Q: A threonine sits on a loop between a helix and a strand in the target, a bacterial DUF3168 domain-containing protein. The binder is a nanobody.

Target: MATRQQIRASIRTLIAGFFTSAFDYRPGQLFDDELPCASTYFESGESQRDFDDDAETTAQLAIEILARTSGTPDTELDALARQVEQAIRADNTLGGLVDQVVRTGFQYDRDPESLDASLTLYFKVQYTDED

Starting binder: DVQLVESGGGVVQPGGSLRLSCVASGYTSSINAMGWYRQAPGKEREKVAHITRSGTAYYADSAKGRFTISRDESKNTVYLQMNSLRPEDTAAYYCRANDFLTFRKYWGQGTLVTVSS

Modelled complex:
């Protein structure tokens, strides 16, 4: 059984070594000395409770990678994303905390007038919900 | 809590070298990045270099090509090798560490570097 807080903390533990900073969802401006960073947060979830059973939840989770690029934003973002994806693939149950974590998509966000760029990785997380 | 202790500062001639060390102690298992900042008299504190737990190093423009950051995980220690030192490198140098579980940033007390002819 797992809570959303436990899942976020487990993912941060797994990936934080690749980044300068690792956060939950963090609105607002990030400073240069926090980059590259990763933010881990849930987008949504859907739960099903059978008769007397615990809730089974399928949730969408995002890992948003933000970097200040030097003119090759996709190359820099892809390198960080590969490390994140490889770490999750090697431990896709988060040490048994969840049933599985599966990558379901990605999205780049680039501003041509900024050196900052992001790549968000989307995952499906299936778990027995304690929340 | 995490404590950071810097050492290796001193007085050196222009063109000389120094190696700074920062030892982390306490609950260090959640530290993902460590690095060095400096503050010269009358100036704001600025980043010099930092290194992630996976070993990726980042440098300020003023440090590129002259300074090298490294870390020894077995000793919970980060090093800054400073070569080709210039008078404008004179500053107090501070170690910093980032914690990915508490989101805290830890600072050392600083070590003084003086570059004078």
């Amino acid at each position: 059984m797992a809570t959303r807080q436990q899942i976020r903390a487990s993912i941060r533990t797994l990936i934080a070594g690749f980044f300068t900073s690792a956060f939950d969802y963090r609105p607002g401006q990030l400073f240069d000395d926090e980059l590259p960073c990763a933010s881990t947060y849930f987008e949504s979830g859907e739960s099903q409770r059978d008769f007397d059973d615990d809730a089974e939840t399928t949730a969408q989770l995002a890992i948003e990678i933000l970097a200040r690029t030097s003119g090759t934003p996709d190359t820099e973002l892809d390198a960080l994303a590969r490390q994140v994806e490889q770490a999750i693939r090697a431990d896709n149950t988060l040490g048994g905390l969840v049933d599985q974590v599966v990558r379901t998509g990605f999205q780049y966000d680039r501003d041509p007038e900024s050196l900052d760029a992001s790549l968000t990785l989307y995952f499906k997380v299936q778990y027995t919900d304690e929340d | 809590d995490v404590q950071l202790v810097e050492s290796g500062g001193g007085v050196v001639q222009p063109g000389g070298s120094l190696r700074l060390s920062c030892v982390a102690s306490g609950y260090t298992s959640s530290i993902n990045a460590m690095g060095w900042y400096r503050q010269a008299p009358g100036k704001e504190r600025e980043k010099v270099a930092h290194i992630t737990r996976s070993g990726t190093a980042y440098y300020a423009d003023s440090a590129k090509g002259r300074f090298t950051i490294s870390r020894d995980e077995s000793k919970n220690t980060v090093y800054l090798q400073m070569n080709s030192l210039r008078p404008e490198d004179t500053a107090a140098y501070y170690c910093r560490a980032n914690d990915f579980l508490t989101f805290r940033k830890y600072w050392g007390q600083g070590t003084l570097v003086t570059v004078s002819s």

How do they meet?

A: That threonine, T20, and its neighbours face the binder's three CDR loops, while CDR3 also reaches the target's acidic D33 and E34. All structures and binding changes here are computed, not measured. Numbering is sequential along each chain, and every substitution is in the binder.

Q: Suppose S29F, R53G and F103E go in together. What happens to binding?

A: Probably little change, by the prediction. In CDR3, E103 trades packing against target R12 for a salt bridge, keeps touching F23 and hydrogen-bonds to the D24 backbone. In CDR2, G53 swaps packing against target G17 for a backbone hydrogen bond. CDR1 position 29 makes no steady contact either way. The starting design remains the parent, the best so far.

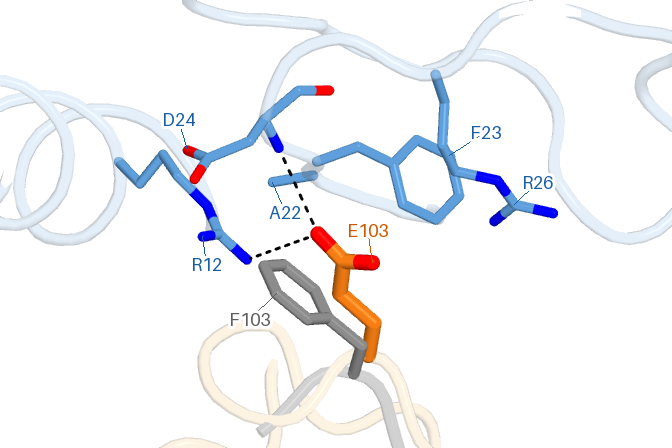
F103E, with the old side chain gray, the new one orange, and target residues including R12, F23 and D24 blue. Only one of the repeated predictions is pictured each time, with dashes for its possible hydrogen bonds; some don't hold up in repeat predictions, and the text doesn't count them.

Q: What would you expect from H50L, R53M and F103R?

A: Expect much stronger binding. R103 gives up target R12 but still lies against F23, adding a salt bridge to E34 and a hydrogen bond to the Q29 backbone. M53 both touches target G17 and bonds to it through the backbone. In CDR2, L50 rests on target T20 without histidine's hydrogen bond. Elsewhere, binder R96 engages target D33 more fully, while binder A33 and Y37 lose their contacts. No one substitution can take the credit, and all three enter the new parent.

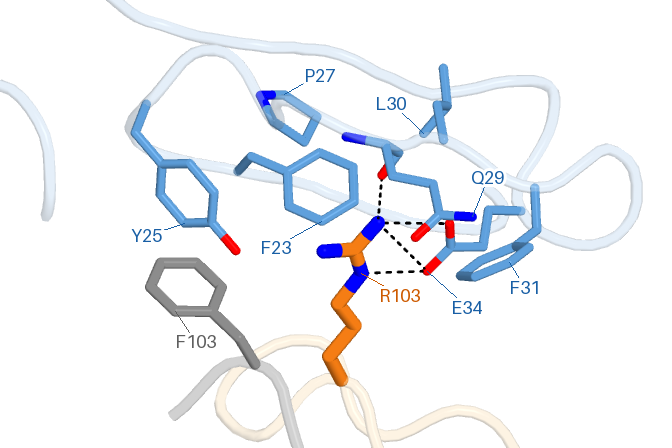
F103R with target F23, Q29 and E34.

Q: Say we introduce R103E. Gain, loss or no real change?

A: A predicted loss, so R103 stays. Glutamate keeps target F23 and pairs with R12, but that apparently cannot replace arginine's links to Q29 and E34.

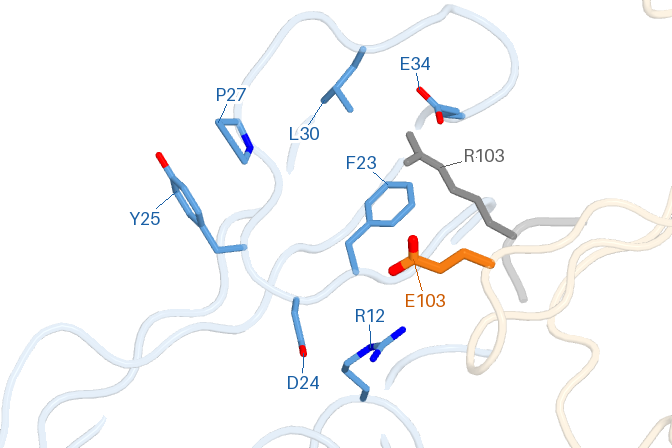
R103E with target R12, F23 and E34.

Q: How would you sort a candidate with T52D, S54N and K105R: stronger, weaker or unchanged?

A: Much weaker, as modelled, and it is dropped. In the parent, T52 and S54 hydrogen-bond to the target's G17 backbone and lie against F18, while binder K105 pairs with target E34. The candidate cannot be placed reliably, so contacts do not identify the cause.

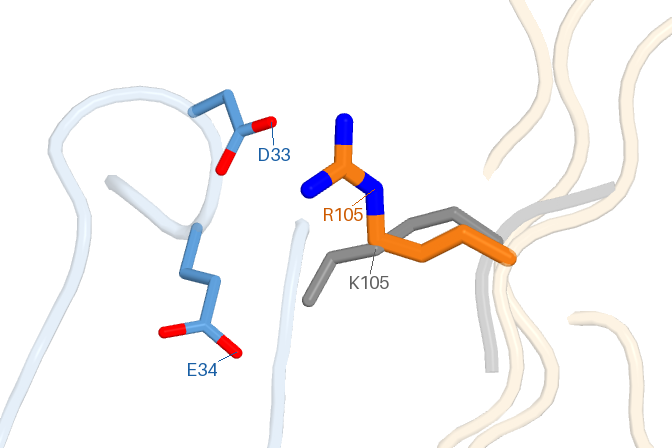
K105R laid onto the parent's pose, with target D33 and E34.

Q: Do T52I, S54T and L101Y leave binding intact?

A: No, predicted binding suffers badly, and the parent stands. The larger side chains may crowd CDR2 against target G17 and F18, though binder L101, which only grazes target R12, changes too. Without a trustworthy pose, that remains a guess.

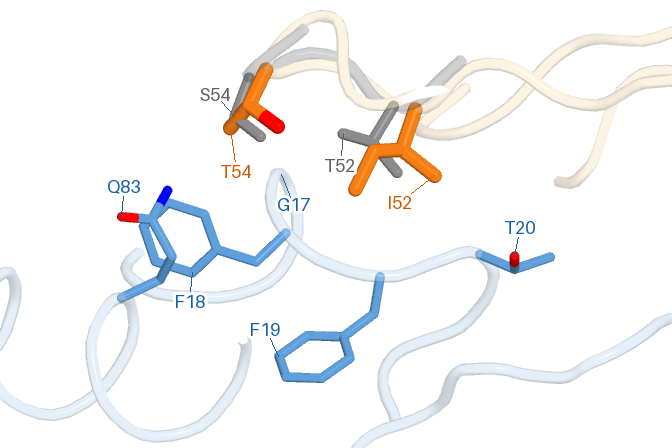
T52I and S54T with target G17, F18 and F19.

Q: Is L50F tolerated without loss of affinity?

A: No, predicted affinity falls, so L50 stays. Leucine sits against target T20, whereas phenylalanine hardly meets it, suggesting that the large ring fits poorly.

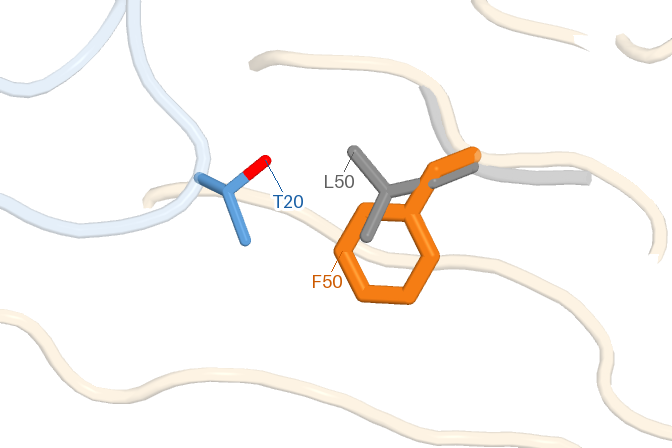
L50F with target T20.

Q: Suppose we introduce T52V. What happens?

A: Binding is predicted to improve, making this candidate the parent. Valine loses threonine's hydrogen bond to the target's G17 backbone but keeps the packing against F18 and F19. A methyl in place of the hydroxyl probably suits those nonpolar neighbours while preserving the shape.

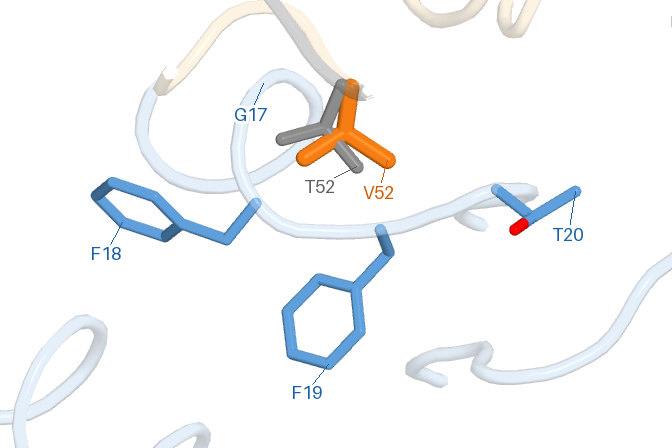
T52V with target G17, F18 and F19.

Q: What would you expect from M53G?

A: Expect weaker binding, so M53 stays. Glycine keeps the backbone bond to target G17 but has no side chain to pack there. Binder R96 also loses some contact with target D33, and binder F100 its hydrogen bond to target R12, perhaps because the whole binder shifts.

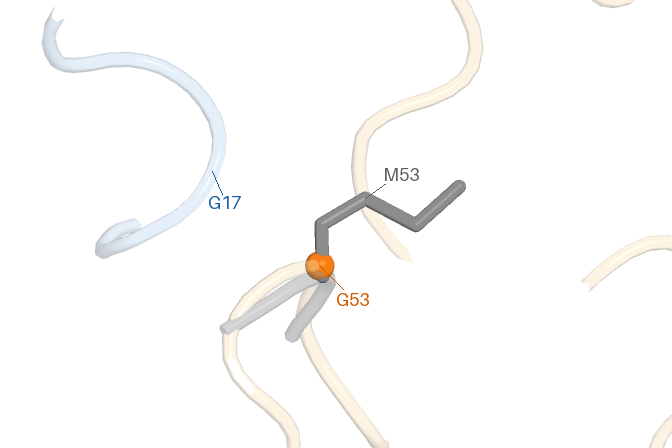
M53G with target G17.

Q: Say we make L50M. Gain, loss or neither?

A: No real change is predicted, and the parent stays. Methionine has no steady target contact, so leucine's packing against target T20 seems to contribute little.

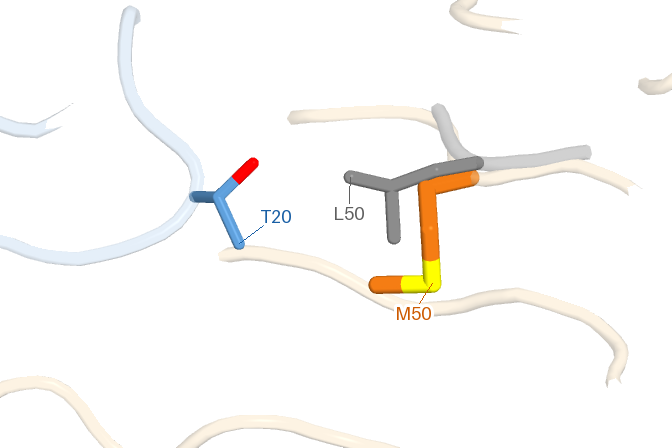
L50M with target T20.

Q: Where does N32K belong: stronger, weaker or unchanged?

A: Far weaker in the prediction, so N32 is kept. This CDR1 asparagine hydrogen-bonds to the target backbone at A16, F19 and T20. The candidate has no dependable pose, but a long, charged lysine presumably cannot reproduce the short amide's bonds.

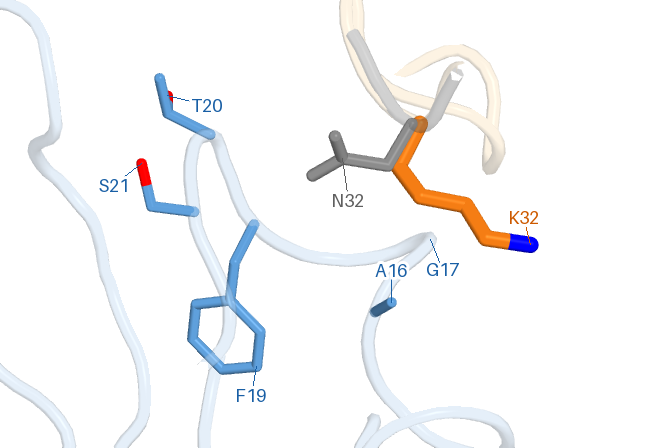
N32K laid onto the parent's pose, with target A16, F19 and T20.

Q: Does V52A leave binding intact?

A: No, it severely impairs modelled binding, and V52 stays. No convincing arrangement emerges, but alanine is probably too short to cover target F18 and F19 as valine does.

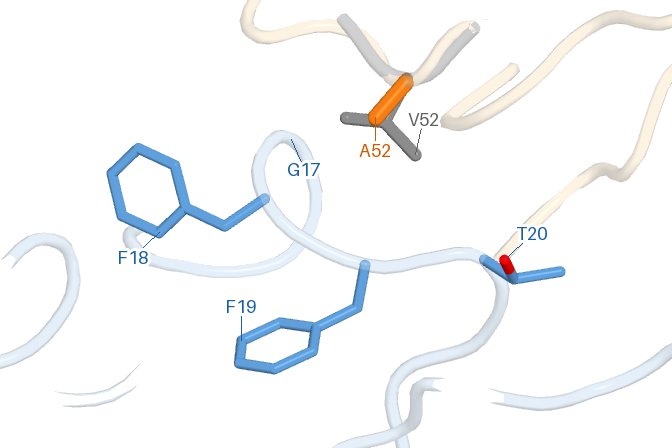
V52A laid onto the parent's pose, with target F18 and F19.

Q: Are N32F, Y58R and L101R tolerated together?

A: No, predicted affinity drops sharply, and none is kept. The candidate gives up N32's backbone-binding amide, the Y58 ring against target P36 and the leucine that brushes target R12. Losing N32 could suffice, given N32K, but the placement is uncertain and the effects cannot be separated.

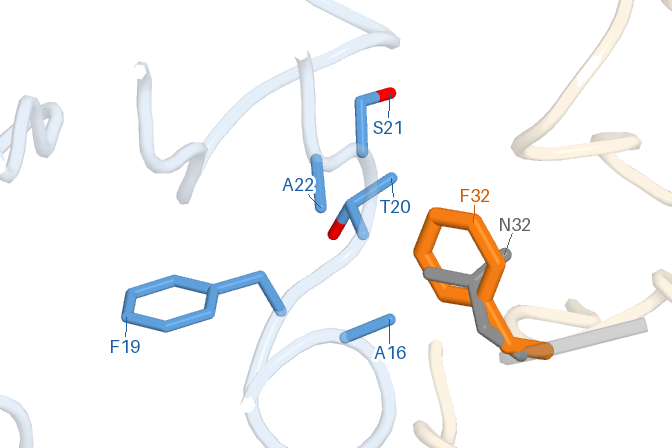
N32F with target A16, F19 and T20.

Q: Suppose R103N goes in. What follows?

A: Binding is expected to weaken greatly, so R103 remains. Asparagine still touches target F23 but loses Q29 and E34. Short and neutral, it also lacks the salt bridge to target R12 that may cushion the loss with glutamate.

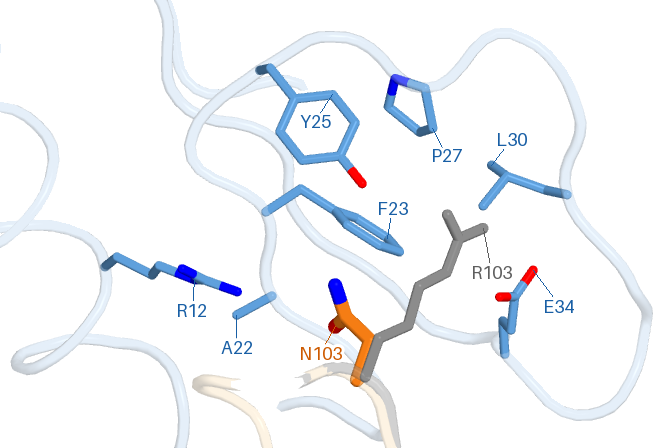
R103N with target R12, F23 and E34.

Q: What should we expect from S54F?

A: Expect far weaker binding, leaving S54 in place. Serine lies against target F18 and bonds to the G17 backbone through both its own backbone and its hydroxyl. Phenylalanine lacks that hydroxyl and may be too bulky, though there is no reliable pose to confirm it.

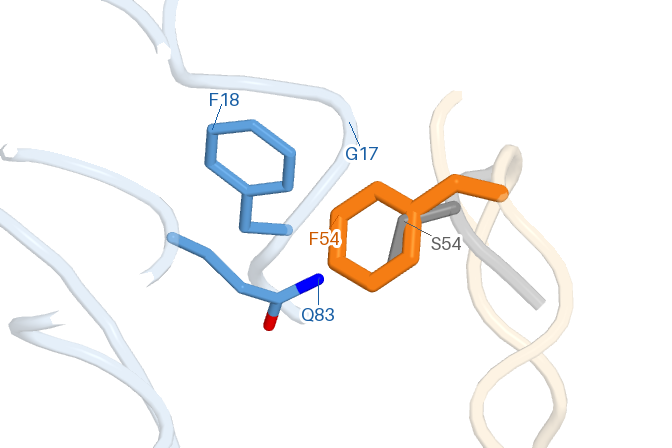
S54F laid onto the parent's pose, with target G17, F18 and Q83.

Q: And L50Y: gain, loss or no real change?

A: A computed loss, so the parent holds. Tyrosine still contacts target T20, but binder R96 loses its hydrogen bond to the target's D33 backbone. As with phenylalanine, a large ring may be awkward here.

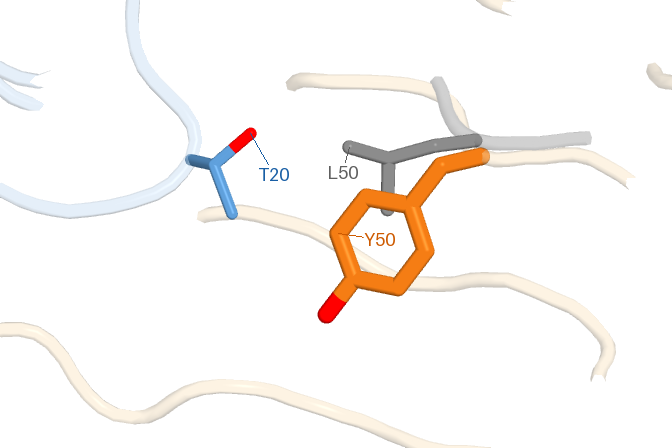
L50Y with target T20.

Q: How would you sort L50H: stronger, weaker or unchanged?

A: Stronger, as predicted, and this candidate becomes the parent. Restoring the starting histidine replaces packing against target T20 with a hydrogen bond, which plausibly suits threonine's polar side. The earlier gain that included H50L therefore probably comes from one or both of its companions.

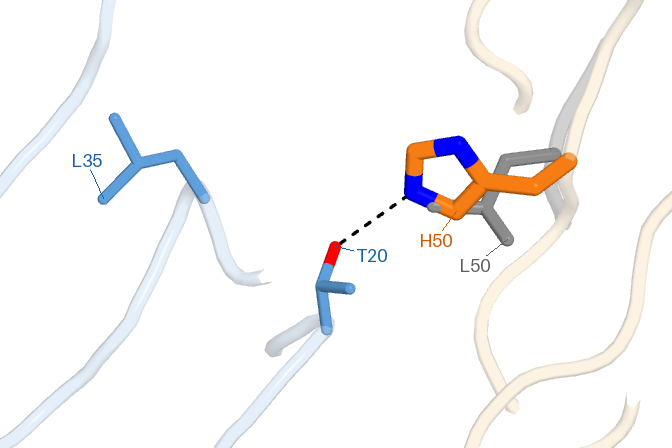
L50H with target T20 and L35.

Q: Which design comes out best overall?

A: This last parent, which differs from the start by T52V, R53M and F103R. It is predicted to bind far better, with a confidently modelled interface.

Final binder: DVQLVESGGGVVQPGGSLRLSCVASGYTSSINAMGWYRQAPGKEREKVAHIVMSGTAYYADSAKGRFTISRDESKNTVYLQMNSLRPEDTAAYYCRANDFLTRRKYWGQGTLVTVSS

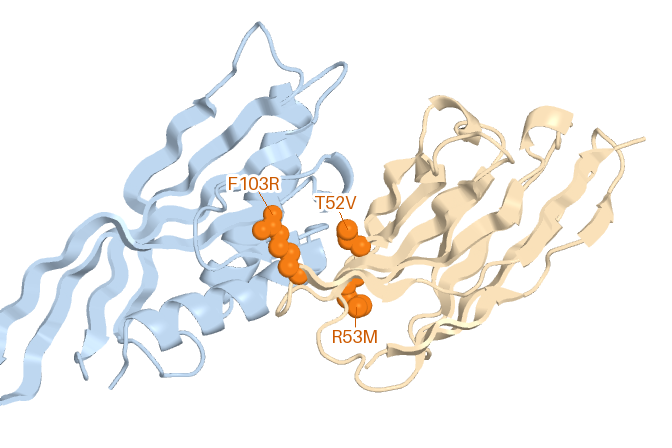
The final complex, with the target pale blue, the binder pale orange and side chains that differ from the start as orange spheres.

Q: What does this target want from a binder?

A: The predictions favor compact polar side chains along the target's A16 to T20 stretch: binder N32 and S54 bonding to its backbone, and H50 to T20. Beside them, they favor nonpolar packing, with V52 against target F18 and F19, and M53 against target G17. At binder position 103 they favor a long, positive arginine that spans target F23, Q29 and E34. Binder R96, N98 and F100 also carry contacts but are never varied, while Y58 and K105 change only alongside other positions.

They disfavor phenylalanine or tyrosine at 50, trimming the side chain at 52 or 53, a bulky ring at 54, giving up the amide at 32, and a shorter neutral or acidic residue at 103.